# Side-chain swaps in a nanobody against a Pseudomonadota transcriptional regulator

The target was a transcriptional regulator from Pseudomonadota, possibly a single domain of it.

Target sequence: MQIKPIRTVADNEAALKRIEQLFDAEPNTLEGDELEVLLTLVSAFEDAHFPIEAPDPIAAIQFRMEQ

Starting nanobody, numbered sequentially rather than by an antibody scheme: QVQLVESGGGLVQAGGSLRLSCAASGRSLSDAVVGWFRQAPGKEREFVAVVDLSTDSTDYAHSVKGRFTISRDNAKNTVYLQMNSLKPEDTAVYYCAVFYQLGRYAFKEYWGQGTQVTVSS

Modelled complex:
């Protein structure tokens, strides 16, 4: 497992794509550990980058489904 | 791998009731958002009801408010849609969908294959 910082929006997007690939990984495996690390890094970046309001998950899903 | 199985559909007379189930395997629903959607022949898929299982927050399409209720059974890893006062216009294939948050705006989604609900007059 290589640990890479998230410094930019592009880094965060790449991390989200990797998270999606790993989402079904079993806990306490190499892939599961990578998933947990990436989720933590993304959360930290998004909190710092979008500090005022996290969207309501229901509203976010409804908006995305209207695409 | 997450799998979703809808059940509980069928043929019912107008004014009747049905309860749909969405049973999940492979991952707990406890932190998921679960939605019900429906698609009638020749129409686009439409939103019906949704619940955020981490907060119990819910929302419903205007056309079903007061008639449909979404609920859960954590022990069975299952979400339900209670449909009362059914109308012919409720006839559709009903799908459950489960959303796991990956980031503020990103979700991993899983869909069931659907269950048919037919409401006769």
């Amino acid at each position: 497992m290589q640990i890479k910082p998230i410094r930019t929006v592009a880094d965060n997007e790449a991390a989200l794509k990797r998270i999606e690939q790993l989402f079904d990984a079993e806990p306490n495996t190499l892939e599961g550990d990578e998933l947990e690390v990436l989720l933590t890094l993304v959360s930290a970046f998004e909190d710092a980058h979008f500090p005022i309001e996290a969207p309501d998950p229901i509203a976010a899903i409804q908006f995305r489904m209207e695409q | 791998q997450v799998q979703l199985v809808e059940s509980g559909g069928g043929l019912v007379q107008a004014g009747g009731s049905l309860r749909l189930s969405c049973a999940a395997s492979g991952r707990s629903l406890s932190d998921a958002v679960v939605g019900w959607f429906r698609q009638a022949p020749g129409k686009e898929r439409e939103f019906v009801a949704v619940v955020d299982l981490s907060t119990d927050s819910t929302d419903y399409a205007h056309s079903v408010k007061g008639r449909f209720t979404i609920s859960r059974d954590n022990a069975k890893n299952t979400v339900y849609l209670q449909m009362n006062s059914l109308k012919p216009e409720d006839t559709a294939v009903y799908y459950c969908a489960v959303f796991y948050q990956l980031g503020r705006y990103a979700f991993k989604e899983y869909w069931g294959q659907g269950t048919q609900v037919t409401v006769s007059s």

All the structures and outcomes here were predicted by computation, and none was measured in the lab.

## 1. D59->Y and K108->R

Binder D59 in CDR2 hydrogen-bonded to target Q62, and K108 in CDR3 lay against target F23. The variant came out behind the starting parent sequence in the prediction. It could not be placed reliably on the target, so the cause stayed unclear.

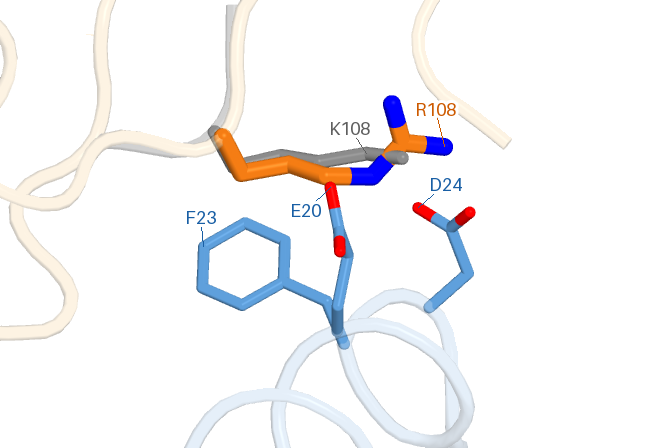
K108->R beside target E20, F23 and D24, with the old side chain gray, the new one orange and the target's residues blue. The close-ups each come from a single predicted structure, whose polar contacts are dashed; the text follows the consensus of the predictions, so the two can differ.

## 2. R27->W and G103->M

R27 in CDR1 rested on target F23 and hydrogen-bonded to its backbone, while G103 in CDR3 grazed target L16, V42 and E46. This pair underperformed in silico, with no dependable binding geometry. Methionine may have been too large for the glycine's space, or tryptophan may have cost the hydrogen bond.

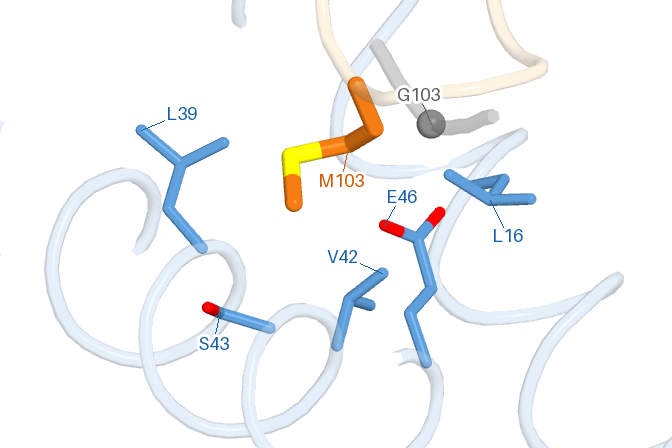
G103->M among target L16, L39, V42, S43 and E46.

## 3. F107->D

F107 in CDR3 sat on a hydrophobic patch of target P57, A60 and I61. The prediction came out about level, and the parent sequence stayed. Aspartate left the patch for a salt bridge with target R64, and binder A106 lost target L16. The new charge pair plausibly offset the lost packing.

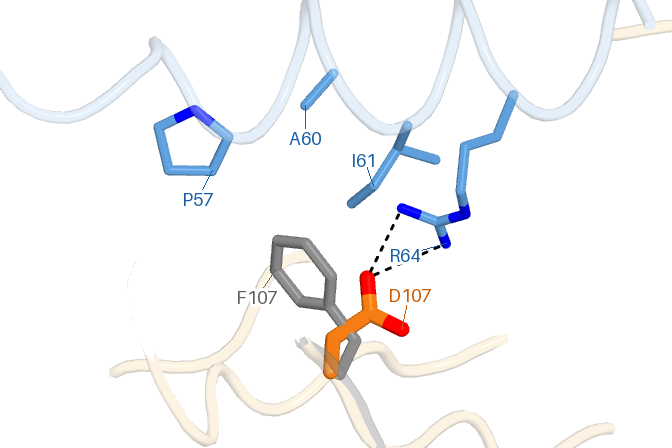
F107->D with target P57, A60, I61 and R64.

## 4. S57->R and A106->T

S57 in CDR2 brushed target I58, and A106 in CDR3 touched target L16. The variant roughly tied in silico and was not kept. Arginine paired with target D56 and lay against I58, while threonine held the L16 contact. A salt bridge may add little where water competes for both charges.

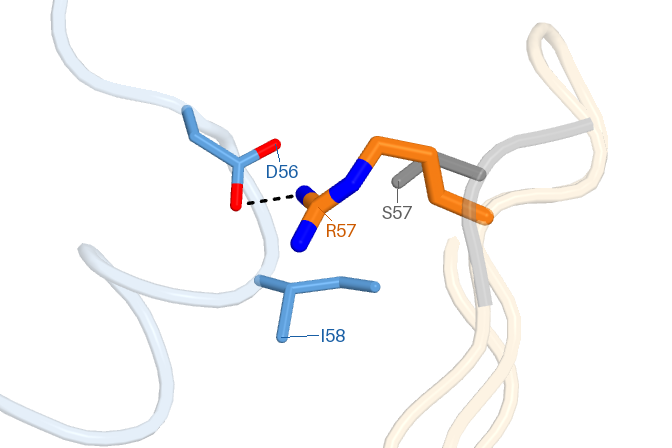
S57->R near target D56 and I58.

## 5. V33->W and L102->R

V33 in CDR1 contacted target I61, and L102 in CDR3 nestled against target I19, E20 and F23. The prediction put this variant behind and gave no trustworthy complex. Either a charge in a largely greasy site or a bulky ring in valine's place could have been responsible.

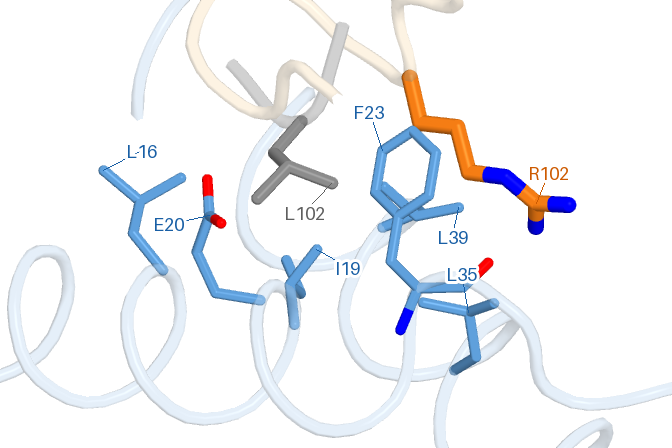
L102->R among target L16, I19, E20, F23, L35 and L39.

## 6. Q101->P and Y105->L

Within CDR3, Q101 only skimmed target P57, while Y105 leaned on target P55. Together the swaps underperformed in silico. The modelled placement was too uncertain to read contacts from. Proline might have distorted the loop, and leucine lacks the flat face that suits packing against a target proline.

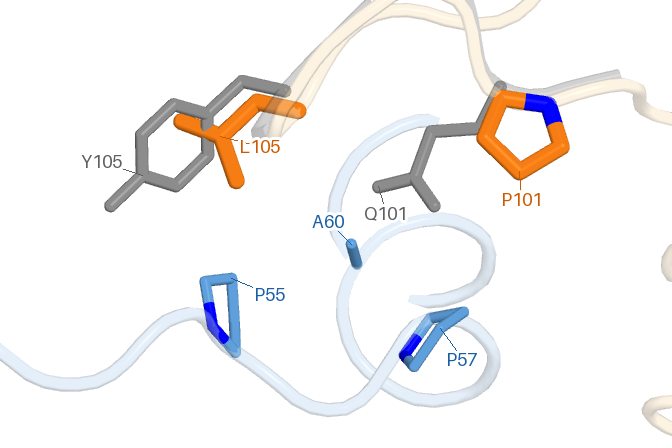
Y105->L and Q101->P with target P55, P57 and A60.

## 7. L102->I

Binder L102, which touched target I19, E20 and F23, was now changed alone. Isoleucine came out ahead in the prediction and entered the parent sequence. It kept those neighbors and also reached target L16 and L39. The two residues have the same size but branch differently, so a better shape match to this hydrophobic pocket was the likely reason.

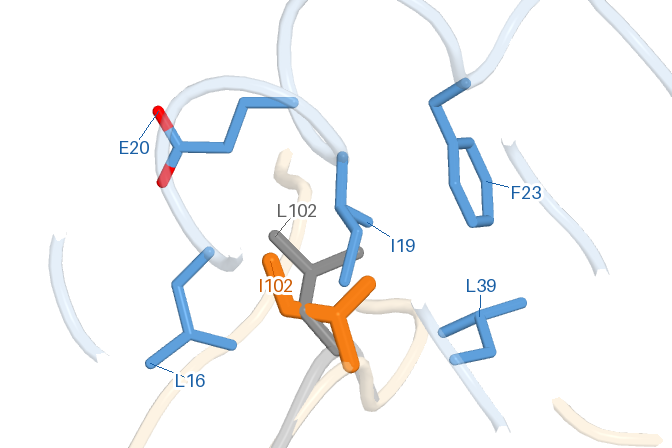
L102->I among target L16, I19, E20, F23 and L39.

## 8. F99->L and R104->L

In CDR3, F99 touched target I61. Binder R104 formed a salt bridge with target D47, hydrogen-bonded to the backbone of F50 and I52, and lay along E46, F50 and A54. The variant fell behind the new parent sequence in the prediction.

L99 contacted target A60, I61 and R64. L104 kept some packing and its backbone bond to target E46, but lost the side chain's polar bonds. Binder I102 and F107 also shed contacts. Removing the positive charge beside an acidic patch was a plausible cost, though it was not tested alone.

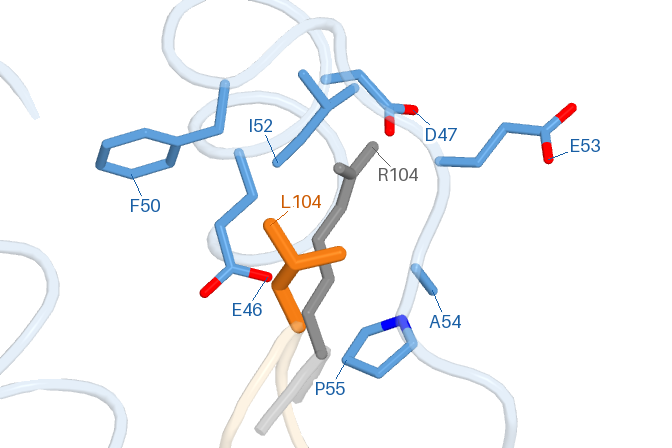
R104->L with target E46, D47, F50, I52, A54 and P55.

## 9. Y105->A and F107->L

Binder Y105 rested on target P55, while F107 covered target P57, A60, I61 and R64. The smaller pair underperformed in silico. Alanine made no lasting contact, leucine kept only I61, and binder I102 lost target L16. Reduced hydrophobic coverage probably outweighed a new backbone bond from binder V2 to target D24.

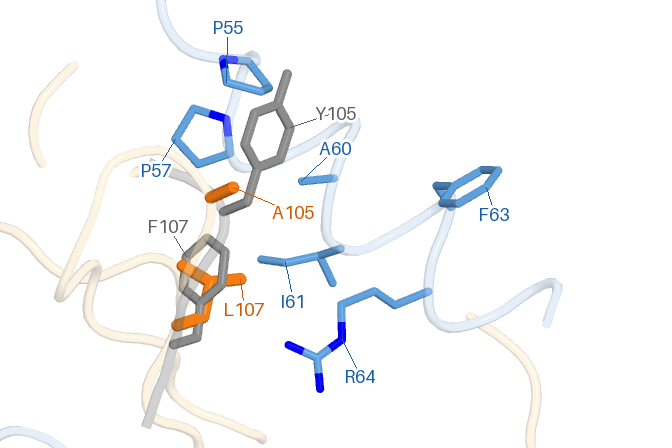
F107->L and Y105->A with target P55, P57, A60, I61 and R64.

## 10. L53->Q and S57->E

In CDR2, L53 had no consistent target contact, and S57 lightly touched target I58. The prediction was essentially unchanged, so the parent sequence stood. Glutamine stayed off the target, while glutamate met I58 and sat near the negative charge of target D56. Variants with either charge at binder position 57 had now tied, suggesting a tolerant site.

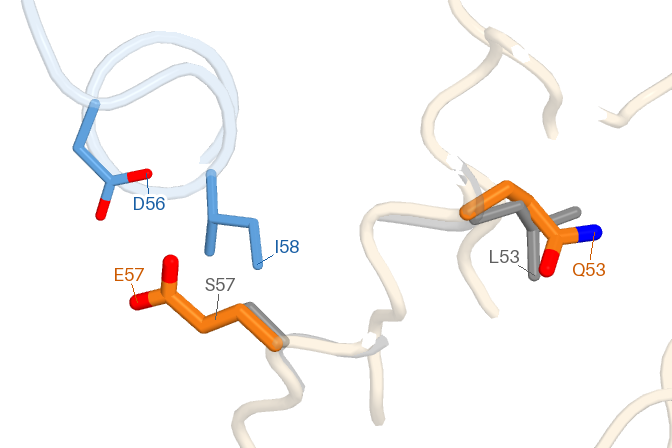
S57->E and L53->Q with target D56 and I58.

## 11. Y100->P

Y100 in CDR3 lay against target F23. This single swap came out far behind in the prediction, and no credible docking remained. Proline removes the aromatic ring and constrains the backbone, so it may have disrupted both the contact and the loop's shape.

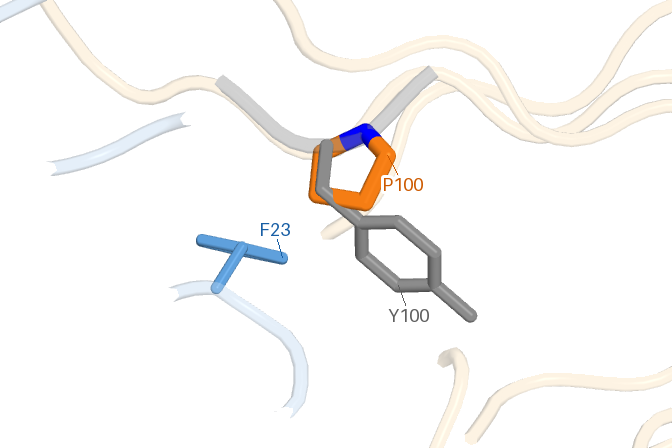
Y100->P beside target F23.

## 12. R104->K and F107->W

Binder R104 linked target D47 with the backbone of F50 and I52, while F107 spanned target P57, A60, I61 and R64. The variant outperformed the parent sequence in silico, and both swaps were carried forward.

Lysine preserved the polar network but stopped packing against target F50. Tryptophan touched just target P57 and I61, and binder V2 gained a backbone bond to target D24. These contacts did not clearly explain the gain or show which swap supplied it.

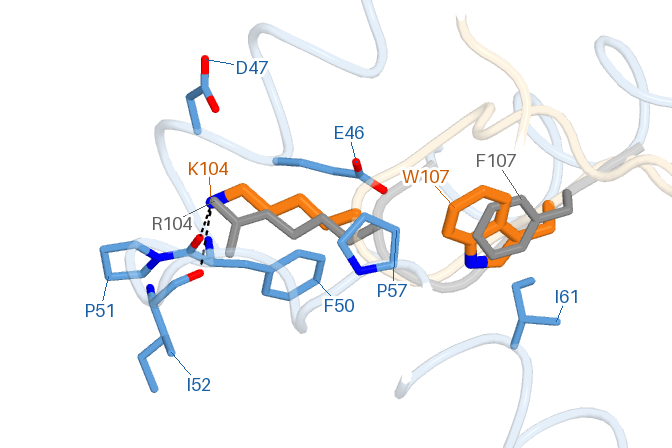
R104->K and F107->W with target E46, D47, F50, I52, P57 and I61.

## 13. Y100->F and E109->Y

Binder Y100 contacted target F23, and E109, also in CDR3, made a salt bridge with target R64. In silico, the pair underperformed by a wide margin. Phenylalanine still met F23, but the new tyrosine found no stable partner. The broken salt bridge was the likelier cause, although losing the hydroxyl at 100 could also have mattered.

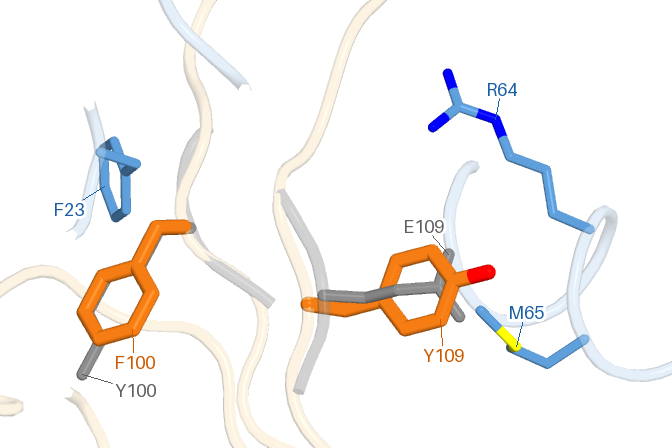
Y100->F and E109->Y with target F23, R64 and M65.

## 14. Q101->R and Y105->F

Binder Q101 made only glancing contact with target A54, and Y105 sat on target F50 and P55. This variant came out ahead in the prediction and became the parent sequence.

Arginine hydrogen-bonded to the backbone of target P55, and phenylalanine added target I52 to its neighbors. Binder D52 also gained target P57, and W107 gained target A60. Arginine's reach and a less polar ring may both have helped the loop settle.

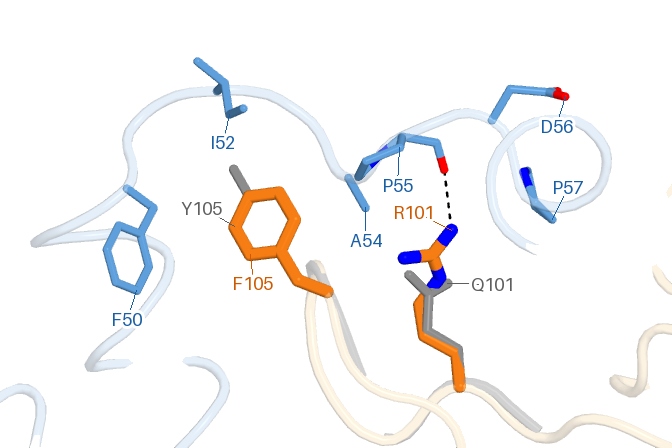
Y105->F and Q101->R with target F50, I52, A54, P55, D56 and P57.

## 15. I102->L and W107->F

Binder I102 touched target L16, I19 and F23, and W107 covered target P57, A60 and I61. Restoring the starting residues left the variant far behind in the prediction.

Leucine traded target L16 for E20, while phenylalanine kept tryptophan's partners. Target P57 lost binder D52 and gained V33. The result fitted the preference for isoleucine in variant 7, though the smaller ring may have contributed.

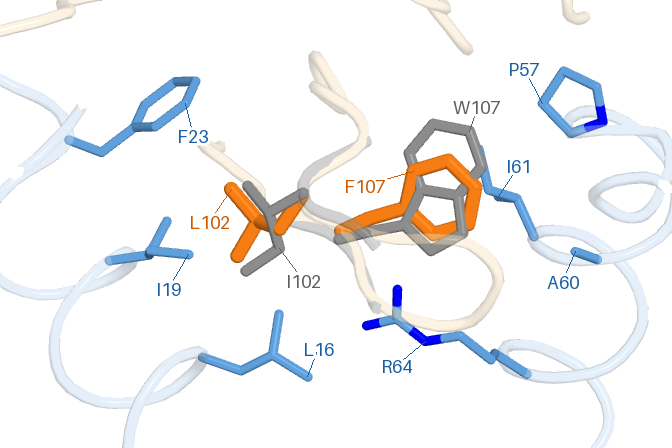
I102->L and W107->F with target L16, I19, F23, P57, A60 and I61.

## 16. F99->L and F105->Y

Binder F99 bridged target I61 and M65, and F105 contacted target F50, I52 and P55. The variant underperformed heavily in silico.

Leucine lost M65, tyrosine lost I52, and binder W107 came off target I61. New contacts from binder V33, F37 and V50 evidently did not compensate. A smaller side chain at 99 and a more polar one at 105 could each have loosened the hydrophobic fit.

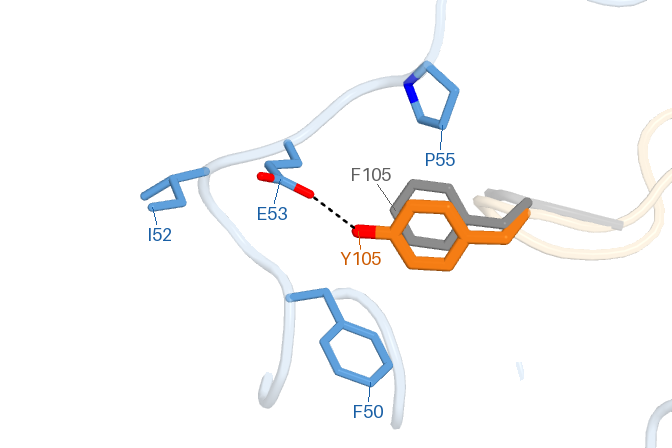
F105->Y with target F50, I52, E53 and P55.

## 17. R101->Q and K104->R

Binder R101 bonded to the backbone of target P55, and K104 held the polar network around target D47. The prediction placed this double reversion far behind the parent sequence.

Arginine at 104 maintained that network, but glutamine had no persistent contact. Binder D52, F105 and W107 lost target P57, I52 and A60, respectively. Those contacts had appeared in variant 14, suggesting that R101 helped position the loop, although neither variant isolated it.

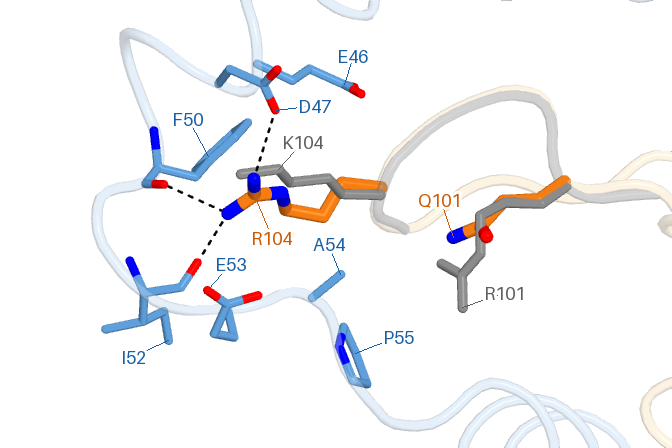
K104->R and R101->Q with target E46, D47, F50, I52, A54 and P55.

## The final design and what the target wants

Variant 14 was the best overall and came out far ahead of the start in the prediction, with a confidently modelled interface. It carried Q101->R, L102->I, R104->K, Y105->F and F107->W, all in CDR3.

Final sequence: QVQLVESGGGLVQAGGSLRLSCAASGRSLSDAVVGWFRQAPGKEREFVAVVDLSTDSTDYAHSVKGRFTISRDNAKNTVYLQMNSLKPEDTAVYYCAVFYRIGKFAWKEYWGQGTQVTVSS

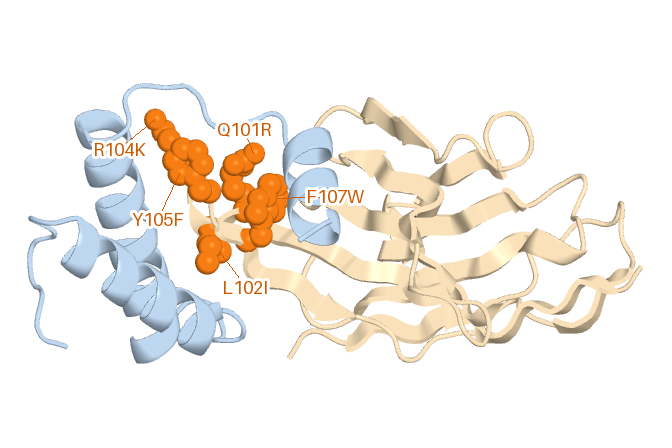
The final complex, with the target pale blue, the binder pale orange and side chains differing from the start as orange spheres.

The predictions favored a CDR3 with closely fitted hydrophobic side chains. Isoleucine at 102, against target L16, I19 and F23, was the only gain shown by a single swap. The preferred design also placed aromatic rings at 99 against target I61 and M65, at 100 against F23, at 105 against F50, I52 and P55, and at 107 against P57, A60 and I61.

Around that packing, the predictions favored a positive side chain at binder 104 for target D47, a long hydrogen-bond donor at 101 for the backbone of target P55, and an acid at 109 for target R64. These preferences were inferred from paired swaps. Binder positions 53, 57 and 106 appeared tolerant of the changes tried.

The predictions argued against proline at binder 100. Less directly, they disfavored proline at 101, charge at 102, added bulk at 33 or 103, a nonpolar residue at 104, and smaller aliphatic residues in place of the rings at 99 and 105.